# Side-chain changes in an antibody Fv against antibiotic biosynthesis monooxygenase

The target was antibiotic biosynthesis monooxygenase from Pseudomonadota, possibly a single domain of it.

Target sequence: MIAVIATITLREHSRDAFLQRMKQLVPLVLEEEGCIEYGPYIDIDAPAGKFDQDANSVIMIERWESEAHLQAHSVAAHMQAYRQDVACWVVSVSLRVLEQA

Starting Fv, numbered sequentially along each chain: VH: QVQLVQSGAEVKKPGSSVKVSCKASGGTLSRRPISWVRQAPGQGLEWMGWILPVFGWENYAQKFQGRVIITADESSNTAYMELNSLKSEDTAVYYCAKRNYNDYSSSSSSPSRRTYIWGQGTMVTVSS VL: DIVLTQTPLSLPVSLGDQASISCRSSQSAELSDGVNYLHWYLQKPGQSPKLLIYKASNRASGVPDRFSGSGSGTDFTLKISRVEAEDLGVYFCSQLLEDMQITFGAGTKLELK

Co-folded model of the target and the binder:
């Protein structure tokens, strides 16, 4: 079992459109072989300075049964379509693939 | 193992509403879609909609759009289906269902992860 | 609207017979990931449906190997190699659509002659 944290940095004013597109993607990914968890998260609304916050980011929190399942996910046609559709909103993606400590 | 337990049978008059509950035990409701499906007496299965509770995302069958409201309460581990403006043709057994995801820590790709779990069903009778 | 057509609607058998049930879709069950999201359920009287076959050909947990599913695209078949008394009931196919909508076939009643 592996965990994935993807930090997606978005252009200003693009996050709502990006999250709308994720509503179409996430249910399909949850049907993939080996997908344990998959979904987008944003920072909670909290008093200034209490936690780090970024209004232009989305954090993907994922768990997969194996690295092979994650690899199959990365090349799936719906992932390719998603990347094309969101490309105009995405500035960068930082990906971390993690094992249990 | 996850179990889905639904609220009891109801008798309703035309024009009223019903709200059926579906409580999960032995596991969390939260991270997979919960579907609602109905079956009129002697008839087939009819999908009504689903909710993905962790994000609050919903999808409804067109036939029920505007009359059905599917919700979830993560604190009580319970999903709800409310059907409004009841008609006699809404007499049916109403089921909740979710995909079973078994213990992934076993490192098995076991077929048991591919079982849908269904509630026992809730009979709703609409009659004057 | 997507329609699943099951044939036959009623299938009388003797115990030990082979049975074959067809499900035809008006739209391909193959989604953009190349997987056919076509499933089979058995419902016995007074019970909730039970998953038999998922994604066209995969047996669910606890399902005997006398059940097999096949097909792709728009045409799918469920076969029972030797019918037992516990196999009697109504069989439904179901399809997940690209917009995450779900539809069911009308059912096939497997019953004794």
């Amino acid at each position: 079992m592996i965990a994935v944290i993807a930090t997606i940095t978005l252009r200003e004013h693009s996050r709502d459109a990006f999250l709308q597109r994720m509503k179409q993607l996430v249910p399909l990914v949850l049907e993939e072989e080996g997908c344990i968890e998959y979904g987008p998260y944003i920072d909670i609304d909290a008093p200034a300075g209490k936690f780090d916050q970024d209004a232009n980011s989305v954090i993907m929190i994922e768990r997969w049964e194996s690295e092979a399942h994650l690899q199959a996910h990365s090349v799936a046609a719906h992932m390719q379509a998603y990347r094309q559709d969101v490309a105009c909103w995405v500035v960068s993606v930082s990906l971390r693939v993690l094992e249990q400590a | 193992q996850v179990q889905l337990v639904q609220s009891g049978a109801e008798v309703k008059k035309p024009g009223s509403s019903v709200k059926v509950s579906c409580k999960a035990s032995g596991g969390t409701l939260s991270r997979r879609p919960i579907s609602w499906v109905r079956q009129a007496p002697g008839q087939g299965l009819e999908w009504m909609g689903w909710i993905l509770p962790v994000f609050g995302w919903e999808n409804y069958a067109q036939k029920f759009q505007g009359r059905v409201i599917i919700t979830a309460d993560e604190s009580s581990n319970t999903a709800y289906m409310e059907l409004n403006s009841l008609k006699s043709e809404d007499t049916a057994v109403y089921y909740c269902a979710k995909r079973n995801y078994n213990d992934y820590s076993s490192s098995s790709s076991s077929p048991s992860r591919r079982t849908y779990i269904w509630g026992q069903g809730t009979m709703v009778t609409v009659s004057s | 609207d997507i329609v699943l057509t099951q044939t036959p609607l009623s299938l009388p058998v003797s115990l030990g017979d082979q049975a074959s049930i067809s499900c035809r879709s008006s739209q391909s069950a193959e989604l953009s990931d190349g997987v056919n999201y076509l499933h089979w359920y058995l419902q016995k009287p007074g019970q909730s449906p039970k998953l038999l076959i998922y994604k066209a050909s995969n047996r669910a947990s606890g399902v005997p190997d006398r059940f097999s599913g096949s097909g792709s695209g728009t045409d799918f078949t469920l076969k029972i190699s030797r019918v037992e008394a516990e196999d009697l009931g109504v069989y439904f196919c179901s399809q997940l659509l690209e917009d995450m909508q779900i539809t069911f076939g009308a059912g096939t009643k497997l019953e004794l002659k």

All structures and effects on binding described here were computed, and none was measured.

## CDR-H2 and neighbouring loops

Round 1 made the changes VH F55W and W57Q, both in CDR-H2. For this variant, predicted affinity fell relative to the reference, the best design so far and at this point the starting Fv. VH Phe55 had rested on the target's strand at Gly39, Pro40 and Tyr41, while VH Trp57 covered Pro40 and the helix residues Met22, Lys23 and Val26. The larger Trp55 reached Leu19, Lys23, Val26 and Pro40 but left Gly39 and Tyr41. Gln57 met only Lys23, hydrogen-bonding to its backbone. That bond probably did not repay the lost nonpolar coverage, and the pair was dropped.

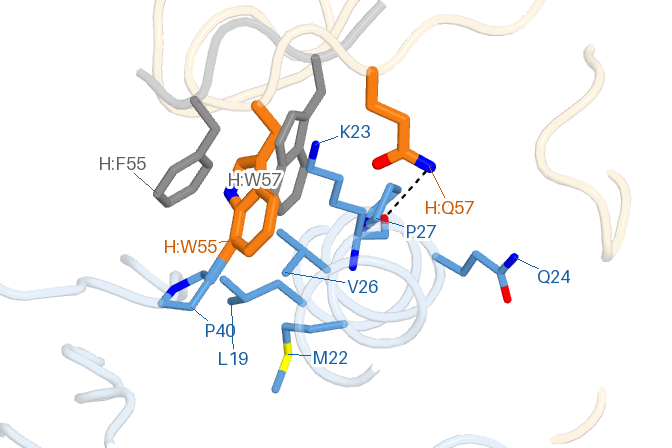
VH F55W and W57Q near target Met22, Lys23, Val26 and Pro40, with old side chains in gray, new ones in orange and target residues in blue. Only one of the repeated predictions is pictured each time, with dashes for its possible hydrogen bonds; only those that persist from model to model count as bonds in the text.

Round 2 introduced VH V54S in CDR-H2 and Y104F in CDR-H3, which together produced no net change in predicted binding. VH Val54 had only grazed target Tyr41, and VH Tyr104 had lain against Met1 and Ile36. Neither replacement held a lasting contact, which suggests that the original contacts were peripheral. The reference stayed as it was.

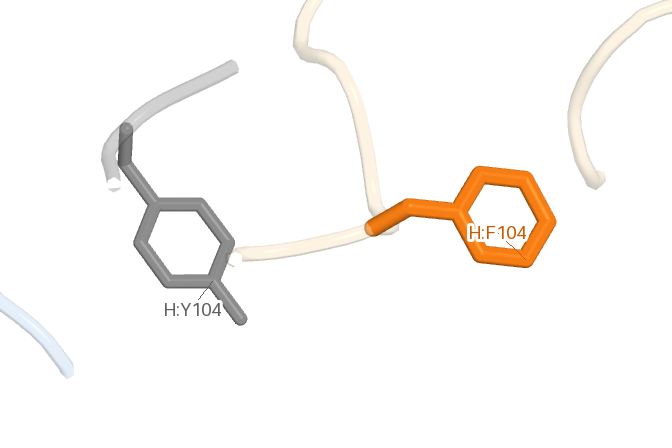
VH Y104F, with the old binder overlaid on the new pose and no target residue near enough to draw.

Following VH R31S in CDR-H1 and L52R in CDR-H2, the binder of round 3 was predicted to bind far more weakly. In the reference, VH Arg31 formed a salt bridge with target Glu37, and VH Leu52 sat against Leu30. The variant could not be placed reliably, so its contacts are unknown. Forcing a long, charged side chain into a leucine-to-leucine contact is a plausible cause, though it was not tested alone. Both changes were discarded.

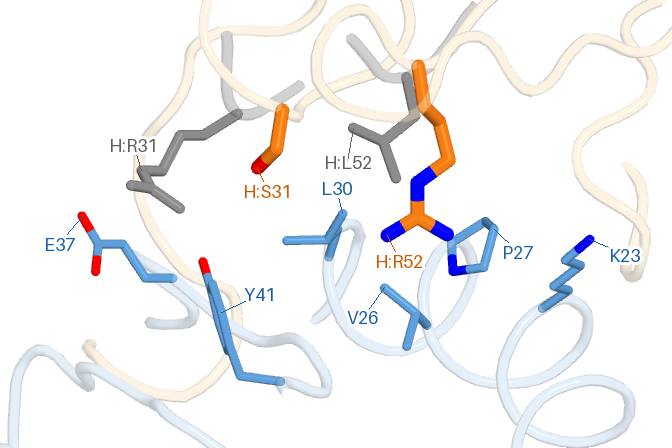
VH L52R and R31S, with the variant overlaid on the earlier pose beside target Pro27, Leu30, Glu37 and Tyr41.

Round 4 combined VH W57L with R99I in CDR-H3. All told, the variant was predicted to bind about as well as the reference. VH Leu57 touched target Lys23 and Pro27 in place of the tryptophan's broader patch, and VH Phe55 gained Val26 while losing Tyr41. VH Arg99 had made a salt bridge with Glu31 and a hydrogen bond to the Leu30 backbone, whereas Ile99 merely brushed Glu31. The contacts do not explain why these losses cost so little. The pair was not kept.

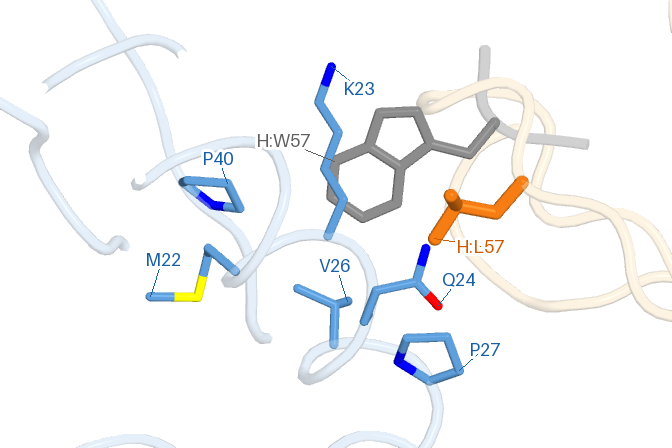
VH W57L beside target Met22, Lys23, Val26, Pro27 and Pro40.

## Around the target's helix and strands

For the round 5 variant, VH Y101I in CDR-H3 with VL M100F in CDR-L3, predicted affinity fell. VH Tyr101 had leaned on target Ile36, and VL Met100 on Pro27 and Leu28. A rigid ring may fit that helix surface less easily than flexible methionine, but the variant's pose was too uncertain to blame either change. Neither was retained.

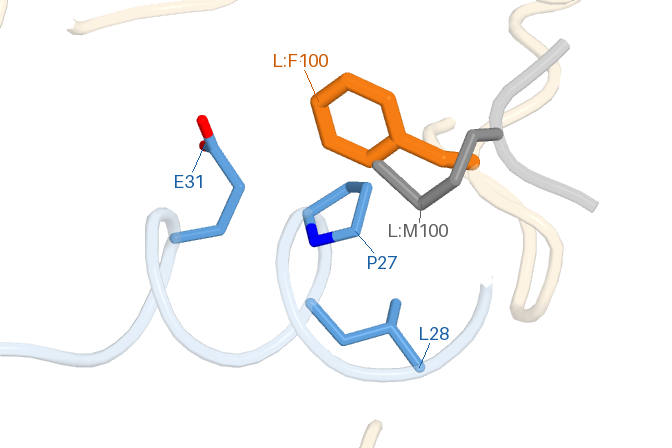
VL M100F beside target Pro27, Leu28 and Glu31.

Round 6 brought VH R32K and VL L31E into the first CDR of each chain, and produced a large loss in predicted binding. VH Arg32 had hydrogen-bonded to the target backbone at Leu30, Cys35 and Ile36. Lysine keeps the charge but lacks the broad guanidinium group that can bridge several carbonyls. VL Leu31 had lightly touched Leu28, so the glutamate also put a charge near a nonpolar residue. Either change could have mattered, and no dependable pose emerged. The pair was rejected.

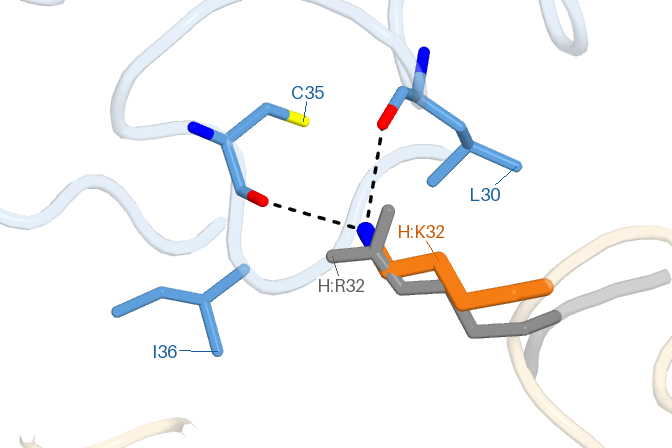
VH R32K beside target Leu30, Cys35 and Ile36.

Following VH F55L and W57F in round 7, the binder was expected to bind far more weakly, and again its placement was uncertain. Both positions remained hydrophobic, but both side chains shrank. The original rings had spanned the target from Met22 on the helix to Tyr41 on the strand, so size and shape probably mattered as well as hydrophobicity. The starting Fv remained the reference.

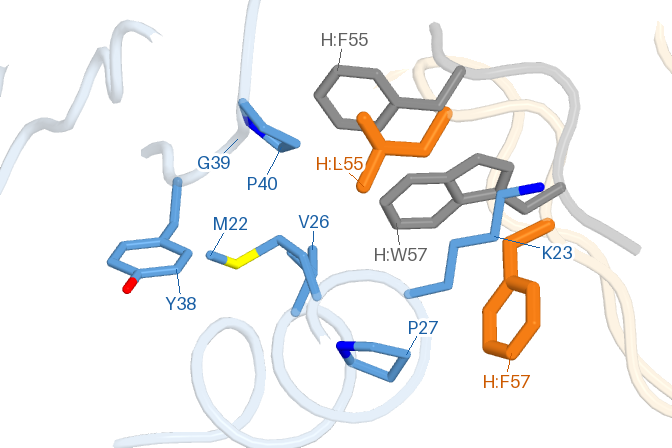
VH W57F and F55L near target Met22, Lys23, Val26, Gly39 and Pro40.

## The acidic residues and the surface beside them

Round 8 paired VH R31I with Y116N in CDR-H3. All told, this variant was predicted to bind more strongly. VH Ile31 lay against target Glu37 in place of the arginine's salt bridge, and VH Asn116 gave up the tyrosine's faint contact with Glu31.

The contacts of CDR-H3 also rearranged. VH Arg114 gained a salt bridge with Glu31, and VH Ser112 hydrogen-bonded to Glu65 through its backbone and side chain. Meanwhile VH Arg113 lost its bridge to Glu65, and VH Arg99 its bond to the Leu30 backbone. The gain may have come from this rearrangement or from the isoleucine's fit, so neither change can take sole credit. Both were carried into the new reference.

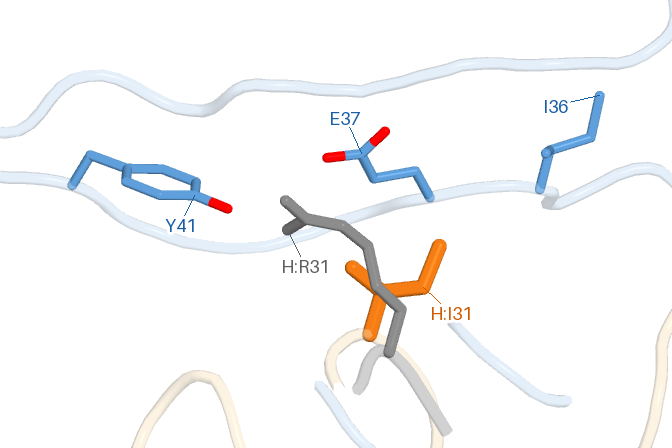
VH R31I beside target Ile36, Glu37 and Tyr41.

Round 9 tested VH W57L alone, and predicted affinity fell relative to the new reference. VH Leu57 again touched target Lys23 and Pro27, giving up Met22, Val26 and Pro40. VH Phe55 picked up Val26 and VH Tyr104 met Met1, while the VH Ser112 backbone bond to Glu65 disappeared. The smaller leucine probably covered too little of the patch, although round 4 had shown no such cost with a different background and partner change. Trp57 stayed.

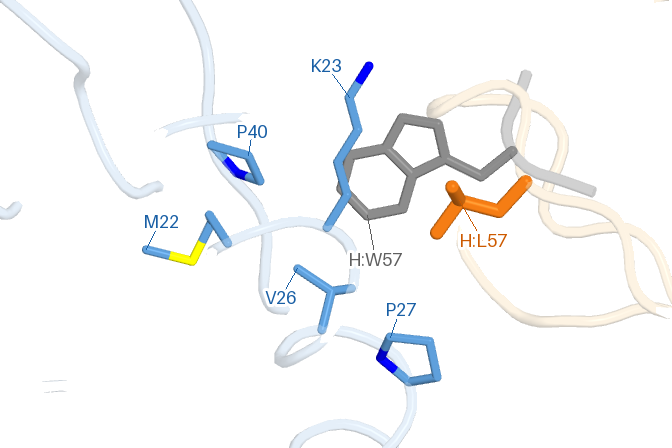
VH W57L near target Met22, Lys23, Val26, Pro27 and Pro40.

Introduced into the reference in round 10, VH Y101S produced no net change in predicted binding. The tyrosine had lain against target Gly34 and Ile36 and hydrogen-bonded to Glu65 and the Gly34 backbone, all of which the short serine lost. However, VH Arg99 gained bonds to the backbone of Leu30 and Glu31, and VL Tyr37 reached Leu28, though VL Leu96 left Glu31. These gains may have offset the losses. The change was not adopted.

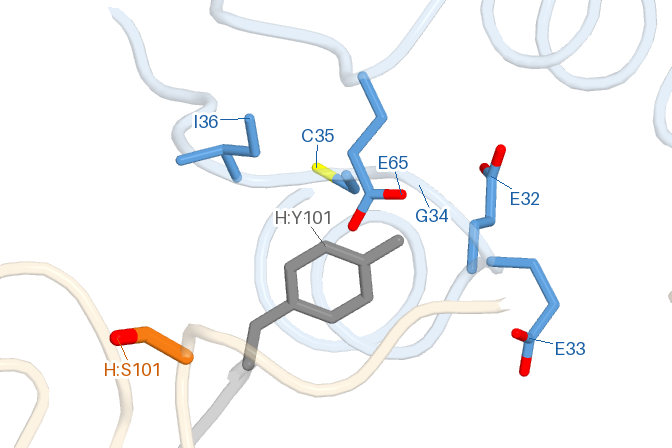
VH Y101S near target Gly34, Ile36 and Glu65.

Following VL Y37V in CDR-L1, the round 11 binder was predicted to bind far more weakly. The tyrosine ring had pressed against target Glu31, which valine scarcely reached. The VH Arg114 salt bridge to Glu31 vanished too, as did the VH Ser112 backbone bond to Glu65. The ring may therefore have helped hold Glu31 and CDR-H3 in register. Tyr37 was retained.

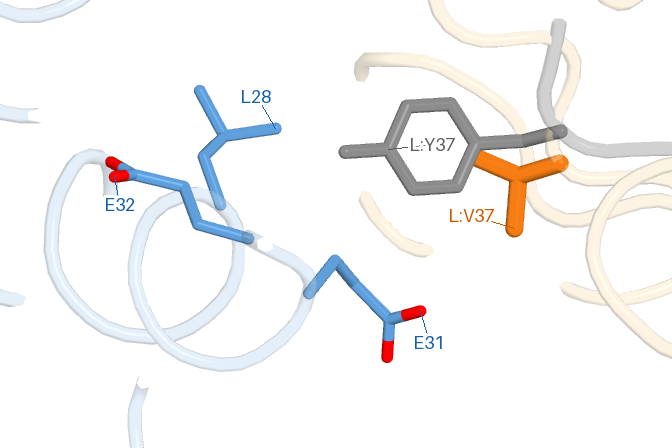
VL Y37V beside target Leu28, Glu31 and Glu32.

## CDR-H1 and CDR-L1

Round 12 made the single change VH P33L. All told, the variant was predicted to bind more strongly. The proline had skimmed target Leu30, the leucine made only light contact with Pro27 and Glu31, and the VH Ser112 backbone bond to Glu65 was lost. These contacts do not account for the gain. Replacing proline may have let the loop settle better next to VH Arg32. This variant became the reference.

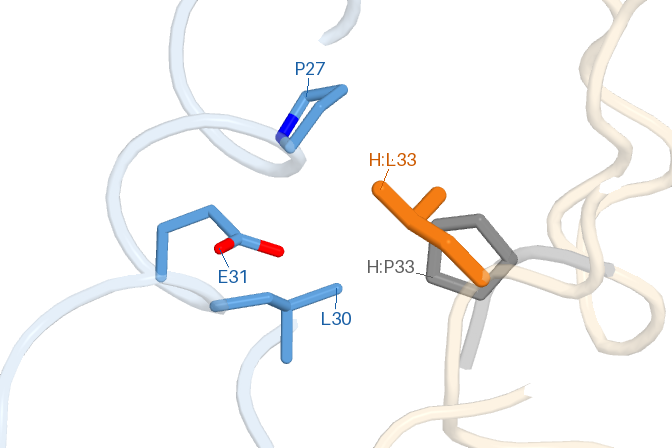
VH P33L beside target Pro27, Leu30 and Glu31.

For the round 13 variant, VH L33I with VL D33T, predicted affinity rose. VH Ile33 nestled against target Pro27 and Leu30, a nonpolar spot that may suit its branching better than leucine's. VL Asp33 had rested on His78, whereas Thr33 only brushed Ala77. Elsewhere, VH Ile31 gained Ile36, VL Tyr37 gained Leu28 and VL Met100 gained Gln24, while VL Leu96 lost Glu31. Closer packing along the helix is a likely explanation, though the two changes were not separated. Both entered the reference.

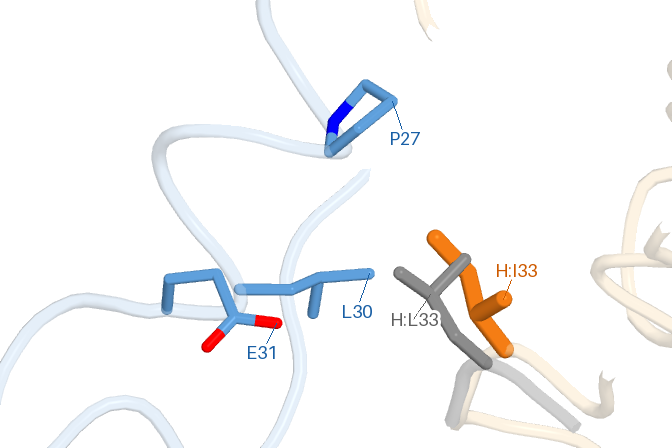
VH L33I beside target Pro27, Leu30 and Glu31.

## CDR-H3 and the edge of the site

Introduced alone in round 14, VH R99I produced a loss in predicted binding. The arginine had lain along target Glu31 and formed a salt bridge with it, while the isoleucine hardly touched it. The pose shifted: VH Ile31 left Ile36 and Glu37, and VH Arg32 lost its packing against Leu30. New contacts from VH Phe55 to Val26 and VH Asn102 to Leu28 did not compensate. Arg99 seems to have steadied this design's pose, although it had been dispensable in the round 4 combination. It was kept.

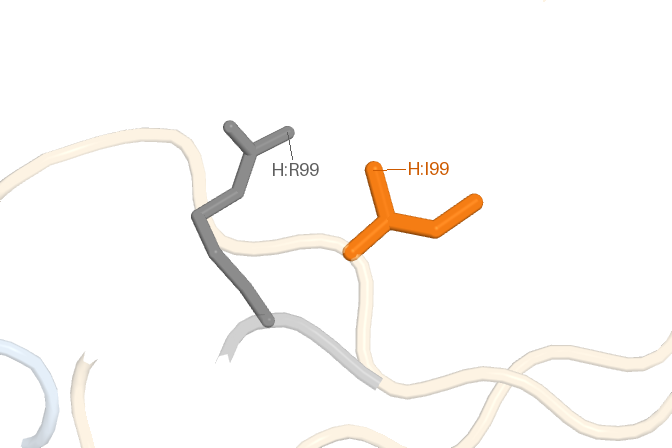
VH R99I, with the old binder overlaid on the new pose and no target residue within drawing range.

Following VH Y101A and VL T33W in round 15, the binder was expected to bind more weakly. VH Ala101 lost the tyrosine's contacts with target Gly34, Ile36 and Glu65. VL Trp33 spread over Leu28, Ala77, His78 and Ala81, but VL Ser32 lost its packing against His78, and VH Ile31 left Ile36. Since serine had been tolerated at VH 101, the missing tyrosine is not a sure explanation, and the bulky tryptophan may have displaced its neighbours. Both changes were dropped.

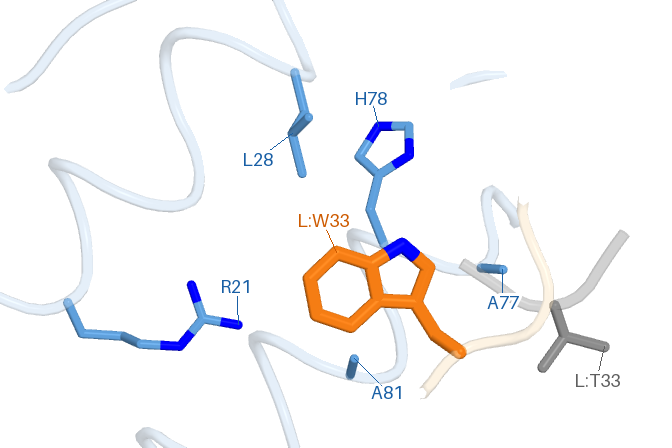
VL T33W, with the old binder overlaid on the new pose near target Leu28, Ala77, His78 and Ala81.

Round 16 tried VH S112M. All told, the variant was predicted to bind no differently. The serine by then only grazed target Glu65, and the methionine found no stable partner. VH Arg114 gained a salt bridge with Glu33 and VL His39 a hydrogen bond to Glu31, without evident benefit. The reference was unchanged.

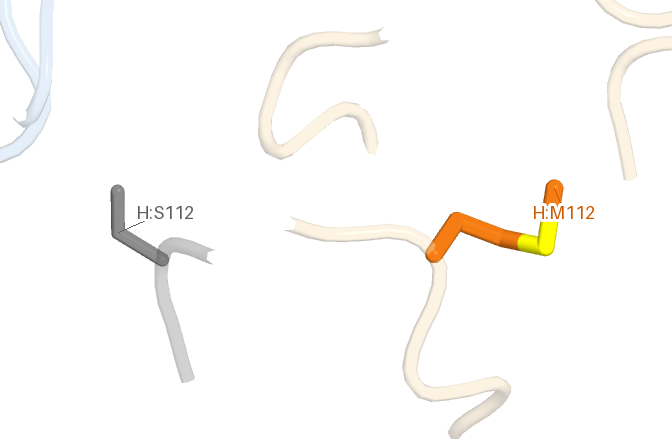
VH S112M, with the old binder overlaid on the new pose and no target residue close enough to show.

## What the target wants from a binder

The best design was that of round 13, carrying VH R31I, P33I and Y116N with VL D33T. Its interface was modelled with confidence, and it was predicted to bind far better than the starting Fv.

Final sequence: VH: QVQLVQSGAEVKKPGSSVKVSCKASGGTLSIRIISWVRQAPGQGLEWMGWILPVFGWENYAQKFQGRVIITADESSNTAYMELNSLKSEDTAVYYCAKRNYNDYSSSSSSPSRRTNIWGQGTMVTVSS VL: DIVLTQTPLSLPVSLGDQASISCRSSQSAELSTGVNYLHWYLQKPGQSPKLLIYKASNRASGVPDRFSGSGSGTDFTLKISRVEAEDLGVYFCSQLLEDMQITFGAGTKLELK

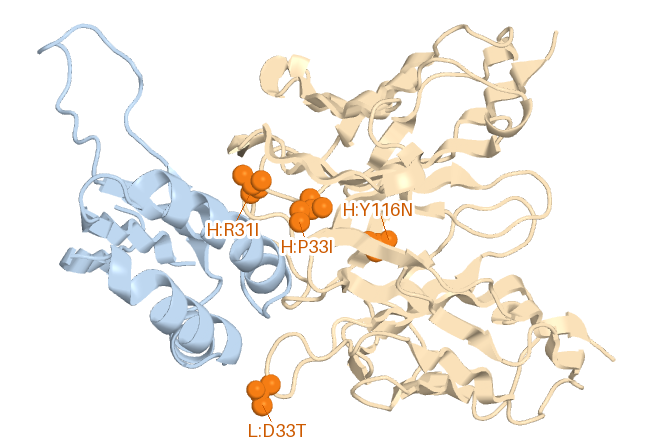
The final complex, with the target in pale blue, the binder in pale orange and side chains that differ from the start as orange spheres.

The predictions favored large aromatics at VH 55 and 57, with phenylalanine on the target's Gly39–Tyr41 strand and tryptophan reaching the adjoining helix. Around target Pro27, Leu28 and Leu30, they favored nonpolar side chains: VH Ile33, Trp50 and Leu52, and VL Leu31 and Met100. Isoleucine also suited VH 31, against Ile36 and Glu37.

The polar contacts centred on target Glu31 and its neighbours. The predictions favored tyrosine at VL 37, against Glu31, and in the final design arginine at VH 99, paired with it. VH Arg32 bonded to the nearby backbone, VL Tyr54 and Lys55 engaged Glu33, and VL Ser32 held His78. VH 54, 104 and 112 tolerated the changes tried, and VH 101 tolerated serine.

The predictions argued against shrinking VL Tyr37 or the CDR-H2 aromatics. On the less certain evidence of paired changes, they also argued against replacing VH Arg32, placing charges beside target Leu28 or Leu30, and adding bulk at VL 33 or 100.